User: The target is ATP-dependent Clp protease adapter protein ClpS, from Pseudomonadota.

Target sequence: MANLPNTTRPADHDTALKPEVAKPKLPPMFKVLLLNDDYTPMEFVVECIERFFNKSREQATQIMLKVHTEGVAVCGVYPQDIAETKMNQVLNYAKAQQHPLQCVVEPA

Starting nanobody, numbered sequentially like the target: DVQLVESGGGLVQPGGSLRLSCAASGFTLSDYISGWFRQAPGKEREFIGAIVWSEGLTFYAVSVKGRFTISRDNSKNTLYLQMNSLRPEDTAVYYCAAVSFEGRMRGGFDYWGQGTLVTVSS

The predicted pose of the binder on its target:
């Protein structure tokens, strides 16, 4: 038994490489959004943004005013696990302080 | 008495400029976020922009960004709106407003002026 038959290969001089090298995929990015509501104090929203999204007071106030005036604002953009962690931190803190602040995650 | 009084409204041609003033009495605007809104006939009130008085940070609605500038004069307890490159769709009653950080997200602004009319027309 001198030789196994060659396995069928794609043509070696094809412009396509064999096998195709899978590139590492970048993780999908997600926006973390705050939504307006009737009852949450503005100062609490600023505190949440500062604390959980690592924003300066100036940046957090800008985002809070955007929520207040436009109904929704982006607090940050992260890979999904991090975005969900941020969302849950906000929801848990708001619940602990008895505020109805809503926070959601959506694809960037 | 706590008051916000707007002034400087009037008739202006398209492409023109106006400067609105908002003088506060009975309280000090430096402790507030203050800003401008407008309402065209038959439309809902539209946010234009605001300033965090203590820090001088300004925010603008997309519809006016690059054309309108908010500023303040602490010694006169007065807020300004400089409106440039005016368009017919800028025709509205313009209101000054102020809110403290103790306000609620929906409660809006604590103090409002009576408004000043800006008409942009040939």
């Amino acid at each position: 038994m001198a030789n196994l038959p060659n396995t069928t290969r794609p043509a070696d001089h094809d412009t396509a490489l064999k096998p195709e090298v899978a590139k590492p995929k970048l993780p999908p990015m997600f926006k973390v959004l705050l939504l307006n509501d009737d009852y949450t104090p503005m100062e609490f929203v600023v505190e949440c943004i500062e604390r959980f999204f690592n924003k300066s007071r100036e940046q957090a106030t800008q985002i809070m005013l955007k929520v207040h005036t436009e109904g929704v604002a982006v607090c940050g953009v992260y890979p999904q696990d991090i975005a969900e962690t941020k969302m849950n931190q906000v929801l848990n803190y708001a619940k602990a302080q008895q505020h109805p602040l809503q926070c959601v995650v959506e694809p960037a | 008495d706590v008051q916000l009084v707007e002034s400087g409204g009037g008739l202006v041609q398209p492409g023109g400029s106006l400067r609105l003033s908002c003088a506060a009495s009975g309280f000090t605007l430096s402790d507030y976020i203050s800003g401008w809104f407008r309402q065209a006939p038959g439309k809902e009130r539209e946010f234009i922009g605001a300033i965090v008085w203590s820090e001088g940070l300004t925010f603008y609605a997309v519809s006016v960004k690059g054309r309108f500038t908010i500023s303040r004069d602490n010694s006169k307890n007065t807020l300004y709106l400089q409106m440039n490159s005016l368009r017919p769709e800028d025709t509205a009653v313009y209101y000054c407003a102020a809110v403290s950080f103790e306000g609620r997200m929906r409660g809006g602004f604590d103090y409002w002026g009576q408004g000043t009319l800006v008409t942009v027309s040939s």

Reply: Every structure and binding outcome here is a prediction drawn from a modelled interface, not a measurement.

User: Binder Arg106, in CDR3, has no assignable contacts because the starting design lacks a reliable pose. Can I order Arg106Phe without worrying about losing binding?

Reply: No, predicted binding drops. This candidate has no reliable pose either, so the comparison is uncertain and contacts cannot explain it. The starting design remains the incumbent.

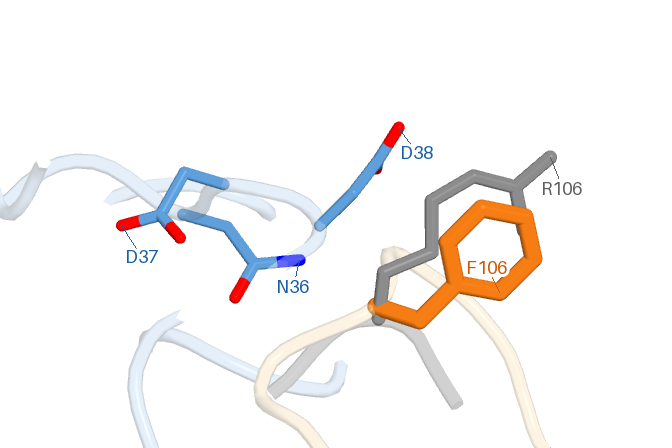
Arg106Phe is shown with the old side chain in gray, the new one in orange, and target Asn36, Asp37 and Asp38 in blue. Dashes in these pictures mark polar contacts in a single prediction; the text follows the consensus of the predictions, so the two can differ.

User: Binder Leu57, in CDR2, likewise has no dependable contacts. Compare Leu57Ile with the incumbent: which binds more tightly?

Reply: The candidate, by a large predicted margin. It takes a defined pose, with Ile57 against target Glu58, Thr61 and Gln62. Branching nearer the backbone may suit this helical surface. Leu57Ile is carried forward.

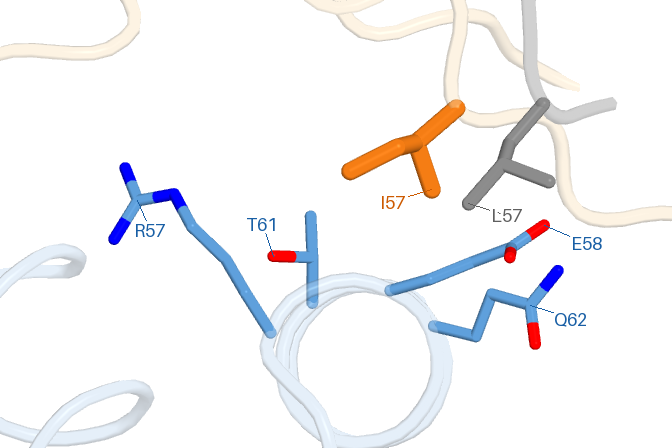
Leu57Ile is shown with target Arg57, Glu58, Thr61 and Gln62.

User: In CDR3, binder Arg104 hydrogen-bonds to the backbone of target Tyr39 and lies against Tyr39, Thr40 and Pro41. What is the net effect of Arg104Tyr?

Reply: A large net loss in predicted binding. The nanobody can no longer be placed with confidence. Perhaps a broad, rigid ring fits poorly along this target loop.

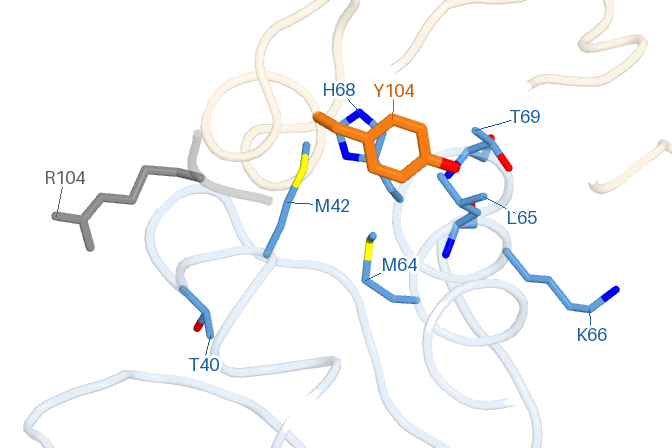
Arg104Tyr is laid onto the earlier design's pose, with target residues including Thr40, Met42, Met64 and His68.

User: Binder Ser34, in CDR1, makes no lasting target contact. Can I order Ser34Val without losing binding?

Reply: Yes, binding is expected to improve. Valine makes no lasting contact either, so the interface does not explain the gain, though better packing within the nanobody might. Ser34Val joins Leu57Ile in the incumbent.

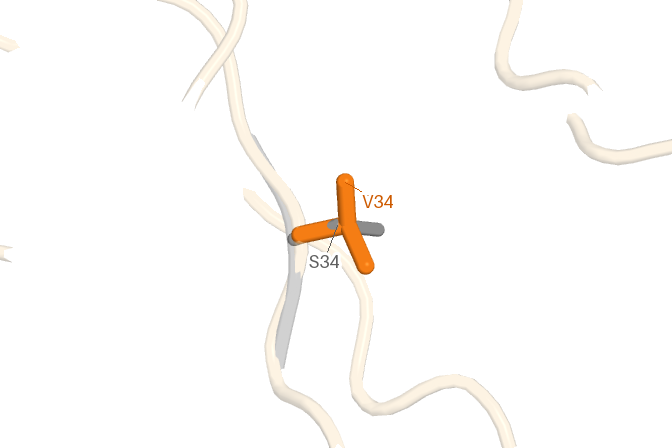
Ser34Val is shown with no target residue near enough to draw.

User: Binder Phe59, in CDR2, rests on target Gln62, Leu65 and Lys66. Which binds more tightly, Phe59Trp or the incumbent?

Reply: The incumbent, by a wide computed margin. Tryptophan keeps those neighbours and also reaches target Glu70, but the larger ring may sit awkwardly on the helix. Touching more residues need not mean fitting better.

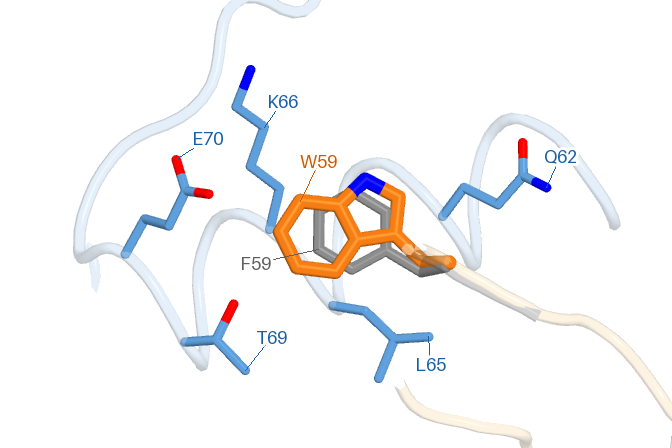
Phe59Trp appears with target Gln62, Leu65, Lys66, Thr69 and Glu70.

User: Binder Met105, in CDR3, nestles among target Asn36, Thr40, Met42, Val45, Met64, Val67 and His68, and its backbone hydrogen-bonds to Asn36, Thr40 and His68. What is the net effect of Met105Phe?

Reply: A predicted net loss. The ring keeps the same neighbours and the Thr40 bond, but the Asn36 and His68 bonds disappear, and binder Glu102 comes near the like-charged target Glu43. This largely hydrophobic pocket probably accommodates flexible methionine with less disturbance to the binder's backbone.

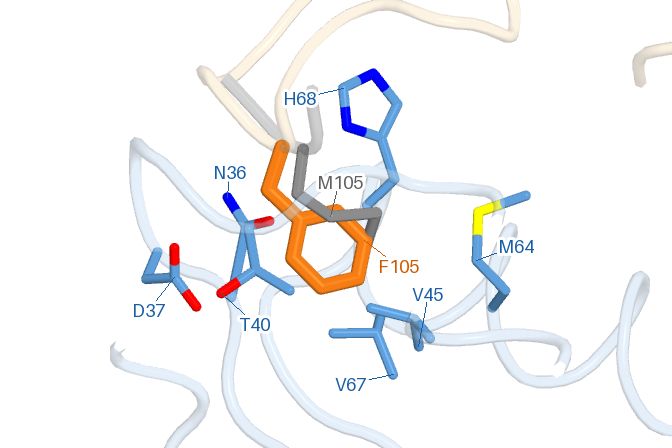
Met105Phe is shown with target residues including Asn36, Thr40, Val45, Met64 and His68.

User: Binder Ile33, in CDR1, touches target Met42 and Leu65. Is Ile33Tyr safe to order?

Reply: No, modelled binding falls. Tyrosine adds target Met64, while binder Phe101 loses it and binder Gly108 loses a backbone hydrogen bond to target His68. New backbone bonds link binder Phe101 and Arg106 to target Glu43 and Asn36, respectively. The bulkier residue seems to rearrange CDR3 at an overall cost.

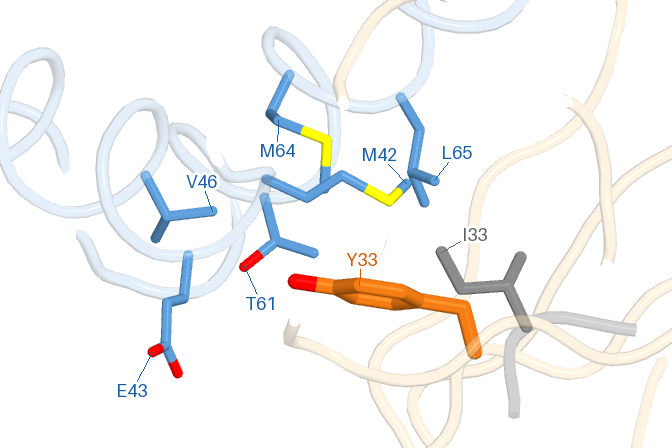
Ile33Tyr appears with target residues including Met42, Met64 and Leu65.

User: Binder Arg104 still lies along target Tyr39, Thr40 and Pro41, bonded to the Tyr39 backbone. Which binds more tightly, Arg104Lys or the incumbent?

Reply: Neither; the predictions are about equal. Lysine keeps the packing without the hydrogen bond, suggesting that the bond contributes little. The incumbent keeps arginine.

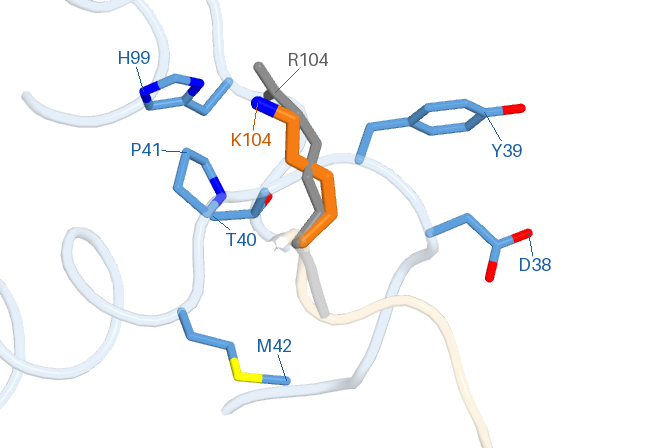
Arg104Lys is shown with target residues including Tyr39, Thr40 and Pro41.

User: Binder Glu55, in CDR2, forms a salt bridge with target Arg57 but sits near the negative target Glu43. What is the net effect of Glu55Tyr?

Reply: A large loss in computed binding. Tyrosine leans on target Arg57 and hydrogen-bonds to it, and binder Phe101 gains contact with target Met42. The salt bridge apparently outweighs both these contacts and any relief from repulsion.

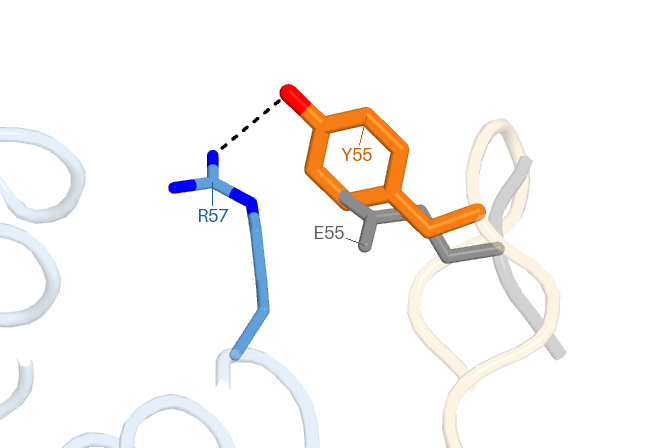
Glu55Tyr is shown with target Arg57.

User: Given binder Arg104's contacts with target Tyr39, Thr40 and Pro41, can I order Arg104Gly without losing binding?

Reply: No, binding is predicted to weaken. Glycine only grazes target Tyr39 and Pro41, and the hydrogen bond is gone. Since lysine manages without that bond, lost packing or a looser loop is the likelier cause.

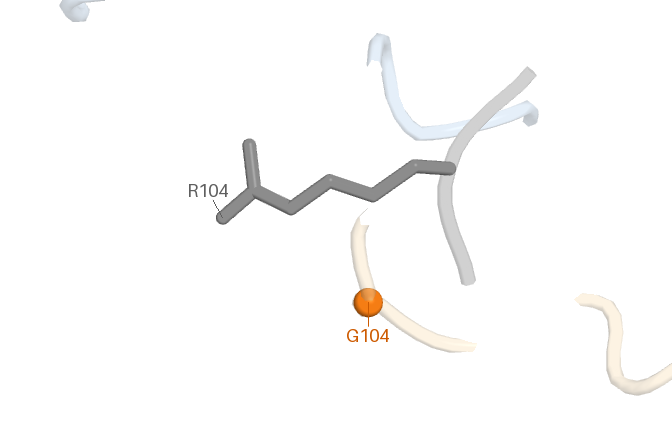
Arg104Gly is shown with the old binder laid onto the new pose and no target residue near enough to draw.

User: Binder Phe109, in CDR3, just brushes target His68 and Thr69. Which binds more tightly, Phe109Leu or the incumbent?

Reply: The incumbent is predicted to bind far more tightly. Leucine has no persistent target contact. Binder Ile33 loses target Met42 and Leu65, and binder Ile57 loses target Thr61, although binder Phe47, Phe59 and Phe101 pick up contacts. The Phe109 ring may brace the residues that form the binding surface.

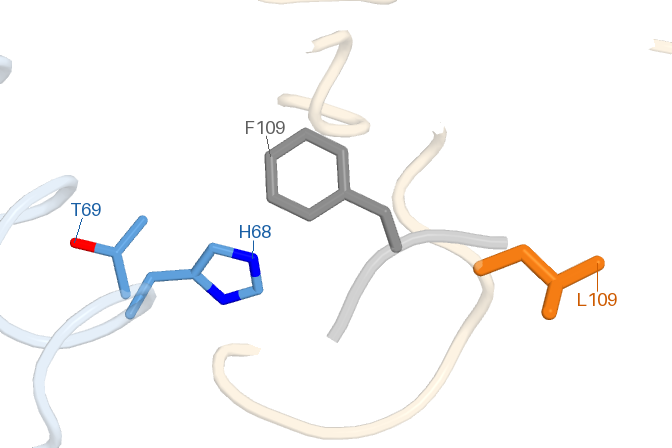
Phe109Leu appears with target His68 and Thr69.

User: Binder Gly107, in CDR3, makes only glancing contact with target Asn36, Asp38 and His68. What is the net effect of Gly107Pro?

Reply: A large net gain in predicted binding. Proline's own contacts are just as light, but binder Arg106 gains a backbone-to-backbone hydrogen bond with target Asp38, and binder Phe109 settles against target His68. Binder Met105 gives up its bond to that histidine. Proline probably stiffens the loop in a shape that suits the target. Gly107Pro is carried forward.

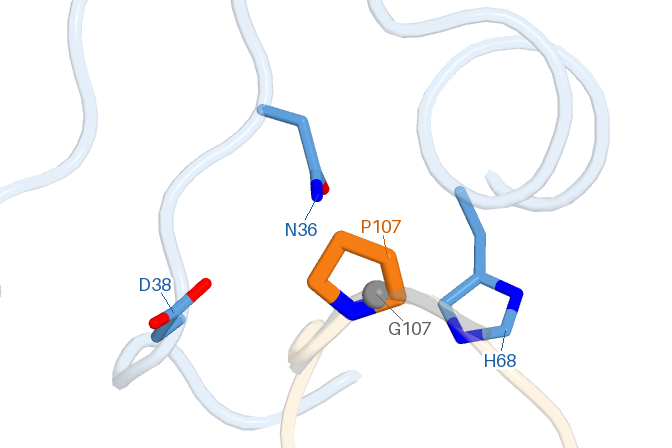
Gly107Pro is shown with target Asn36, Asp38 and His68.

User: Binder Ile57 now sits against target Arg57, Glu58, Thr61 and Gln62. Can I order Ile57Glu and keep binding?

Reply: No, predicted binding falls sharply. Glutamate retains only target Glu58. Binder Thr58 loses its backbone hydrogen bond to target Gln62, binder Ile33 loses target Met42, and binder Phe59 trades target Lys66 for Thr61. Losing nonpolar packing likely unseats CDR2, and charge repulsion could contribute.

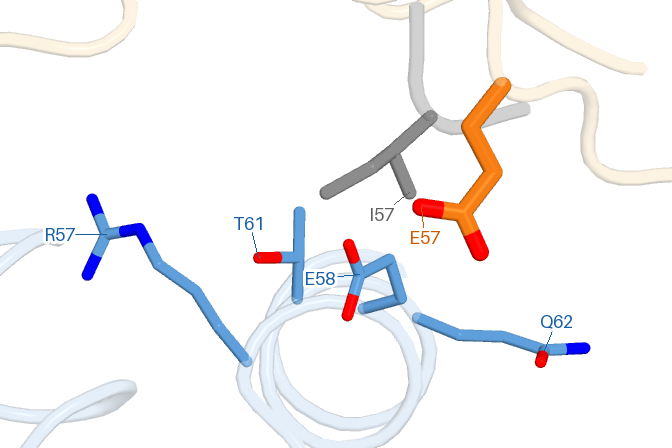
Ile57Glu appears with target Arg57, Glu58, Thr61 and Gln62.

User: Binder Gly103, in CDR3, shares a backbone-to-backbone hydrogen bond with target Met42. Which binds more tightly, Gly103Asp or the incumbent?

Reply: The incumbent, according to the predictions. Aspartate keeps the bond, so contacts do not explain the loss. The loop may prefer a backbone shape that glycine adopts more easily.

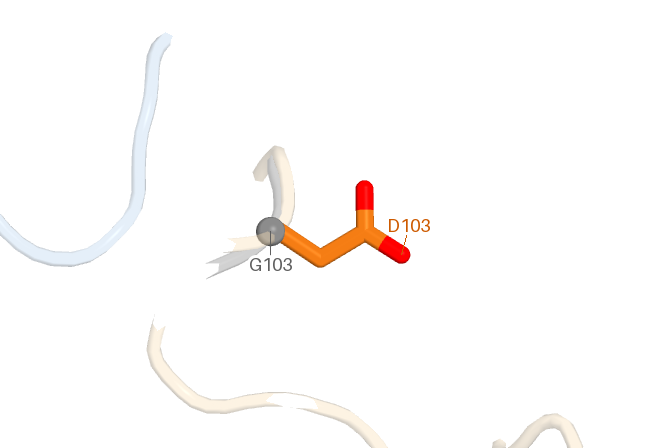
Gly103Asp is shown with no target residue close enough to include.

User: What is the net effect of Gly103Pro, at that same backbone link to target Met42?

Reply: A large predicted loss. Proline only skims target Pro41 and Met42, and the hydrogen bond vanishes, as does the one between binder Arg106 and target Asp38. Binder Val99 and Phe101 lose target Met42 and Thr61, respectively. Proline has no backbone NH to donate, and its ring probably distorts this part of the loop.

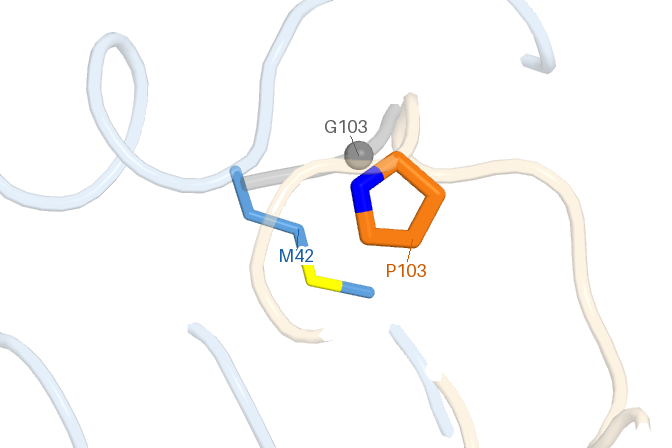
Gly103Pro is shown with target Met42.

User: Binder Arg104 retains its hydrogen bond to target Tyr39 and its packing from Tyr39 to Pro41. Can I order Arg104Val without losing binding?

Reply: Yes, binding is expected to hold about steady. Valine lies against target Tyr39 and Thr40, although the Pro41 contact, the Tyr39 bond and binder Arg106's bond to target Asp38 are lost. Modest aliphatic packing seems sufficient, even without positive charge. The incumbent is unchanged.

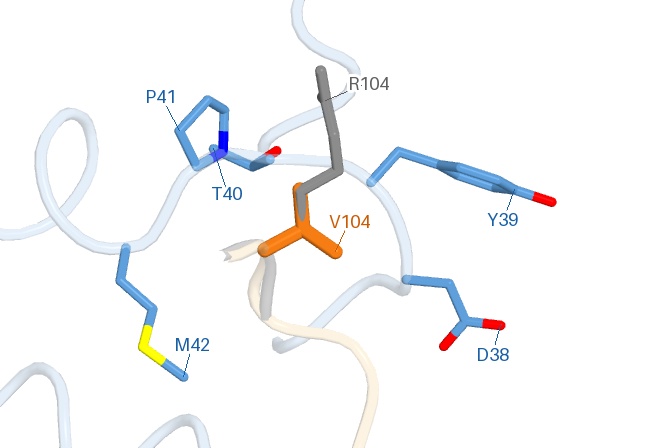
Arg104Val appears with target Asp38, Tyr39, Thr40, Pro41 and Met42.

User: Binder Ile57 spans target Arg57, Glu58, Thr61 and Gln62. Which binds more tightly, Ile57Asn or the incumbent?

Reply: The incumbent, by a large modelled margin. Asparagine keeps only target Glu58, and binder Ile33, Thr58 and Phe59 lose the same contacts as with glutamate. Because asparagine is neutral, the loss of isoleucine's shape and nonpolar surface is a likelier shared cause than charge.

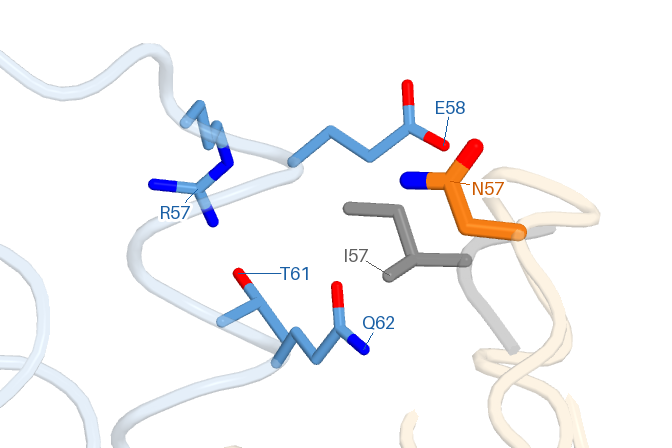
Ile57Asn is shown with target Arg57, Glu58, Thr61 and Gln62.

User: Which candidate ranks best overall?

Reply: The one carrying the mutations Ser34Val, Leu57Ile and Gly107Pro. It is predicted to bind far better than the start, with a confidently modelled interface.

Its sequence: DVQLVESGGGLVQPGGSLRLSCAASGFTLSDYIVGWFRQAPGKEREFIGAIVWSEGITFYAVSVKGRFTISRDNSKNTLYLQMNSLRPEDTAVYYCAAVSFEGRMRPGFDYWGQGTLVTVSS

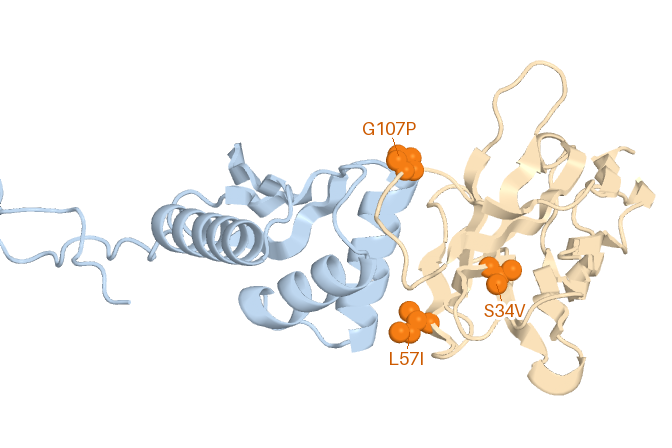
The whole complex shows the target in pale blue, the binder in pale orange, and side chains that differ from the start as orange spheres.

User: What does this target want from a binder?

Reply: The predictions favor a CDR3 that places flexible Met105 in the pocket lined by target Met42, Val45, Met64 and Val67. Around it, the backbones of binder Gly103, Met105 and Arg106 pair with those of target Met42, Thr40 and Asp38, respectively. That binder loop does best with glycine at 103 and proline at 107, while 104 accepts arginine, lysine or valine, all of which offer aliphatic packing.

Along the target helix from Arg57 to Lys66, they favor closely fitting hydrophobic binder residues, namely Ile33, Ile57 and Phe59, plus Glu55 for its salt bridge to target Arg57. Binder Val34 and Phe109 are also preferred, perhaps as internal supports.

They disfavor aromatic replacements at binder positions 33, 55, 104 and 105, and less certainly 106. Also best avoided are tryptophan at 59, leucine or polar residues at 57, aspartate or proline at 103, glycine at 104 and leucine at 109.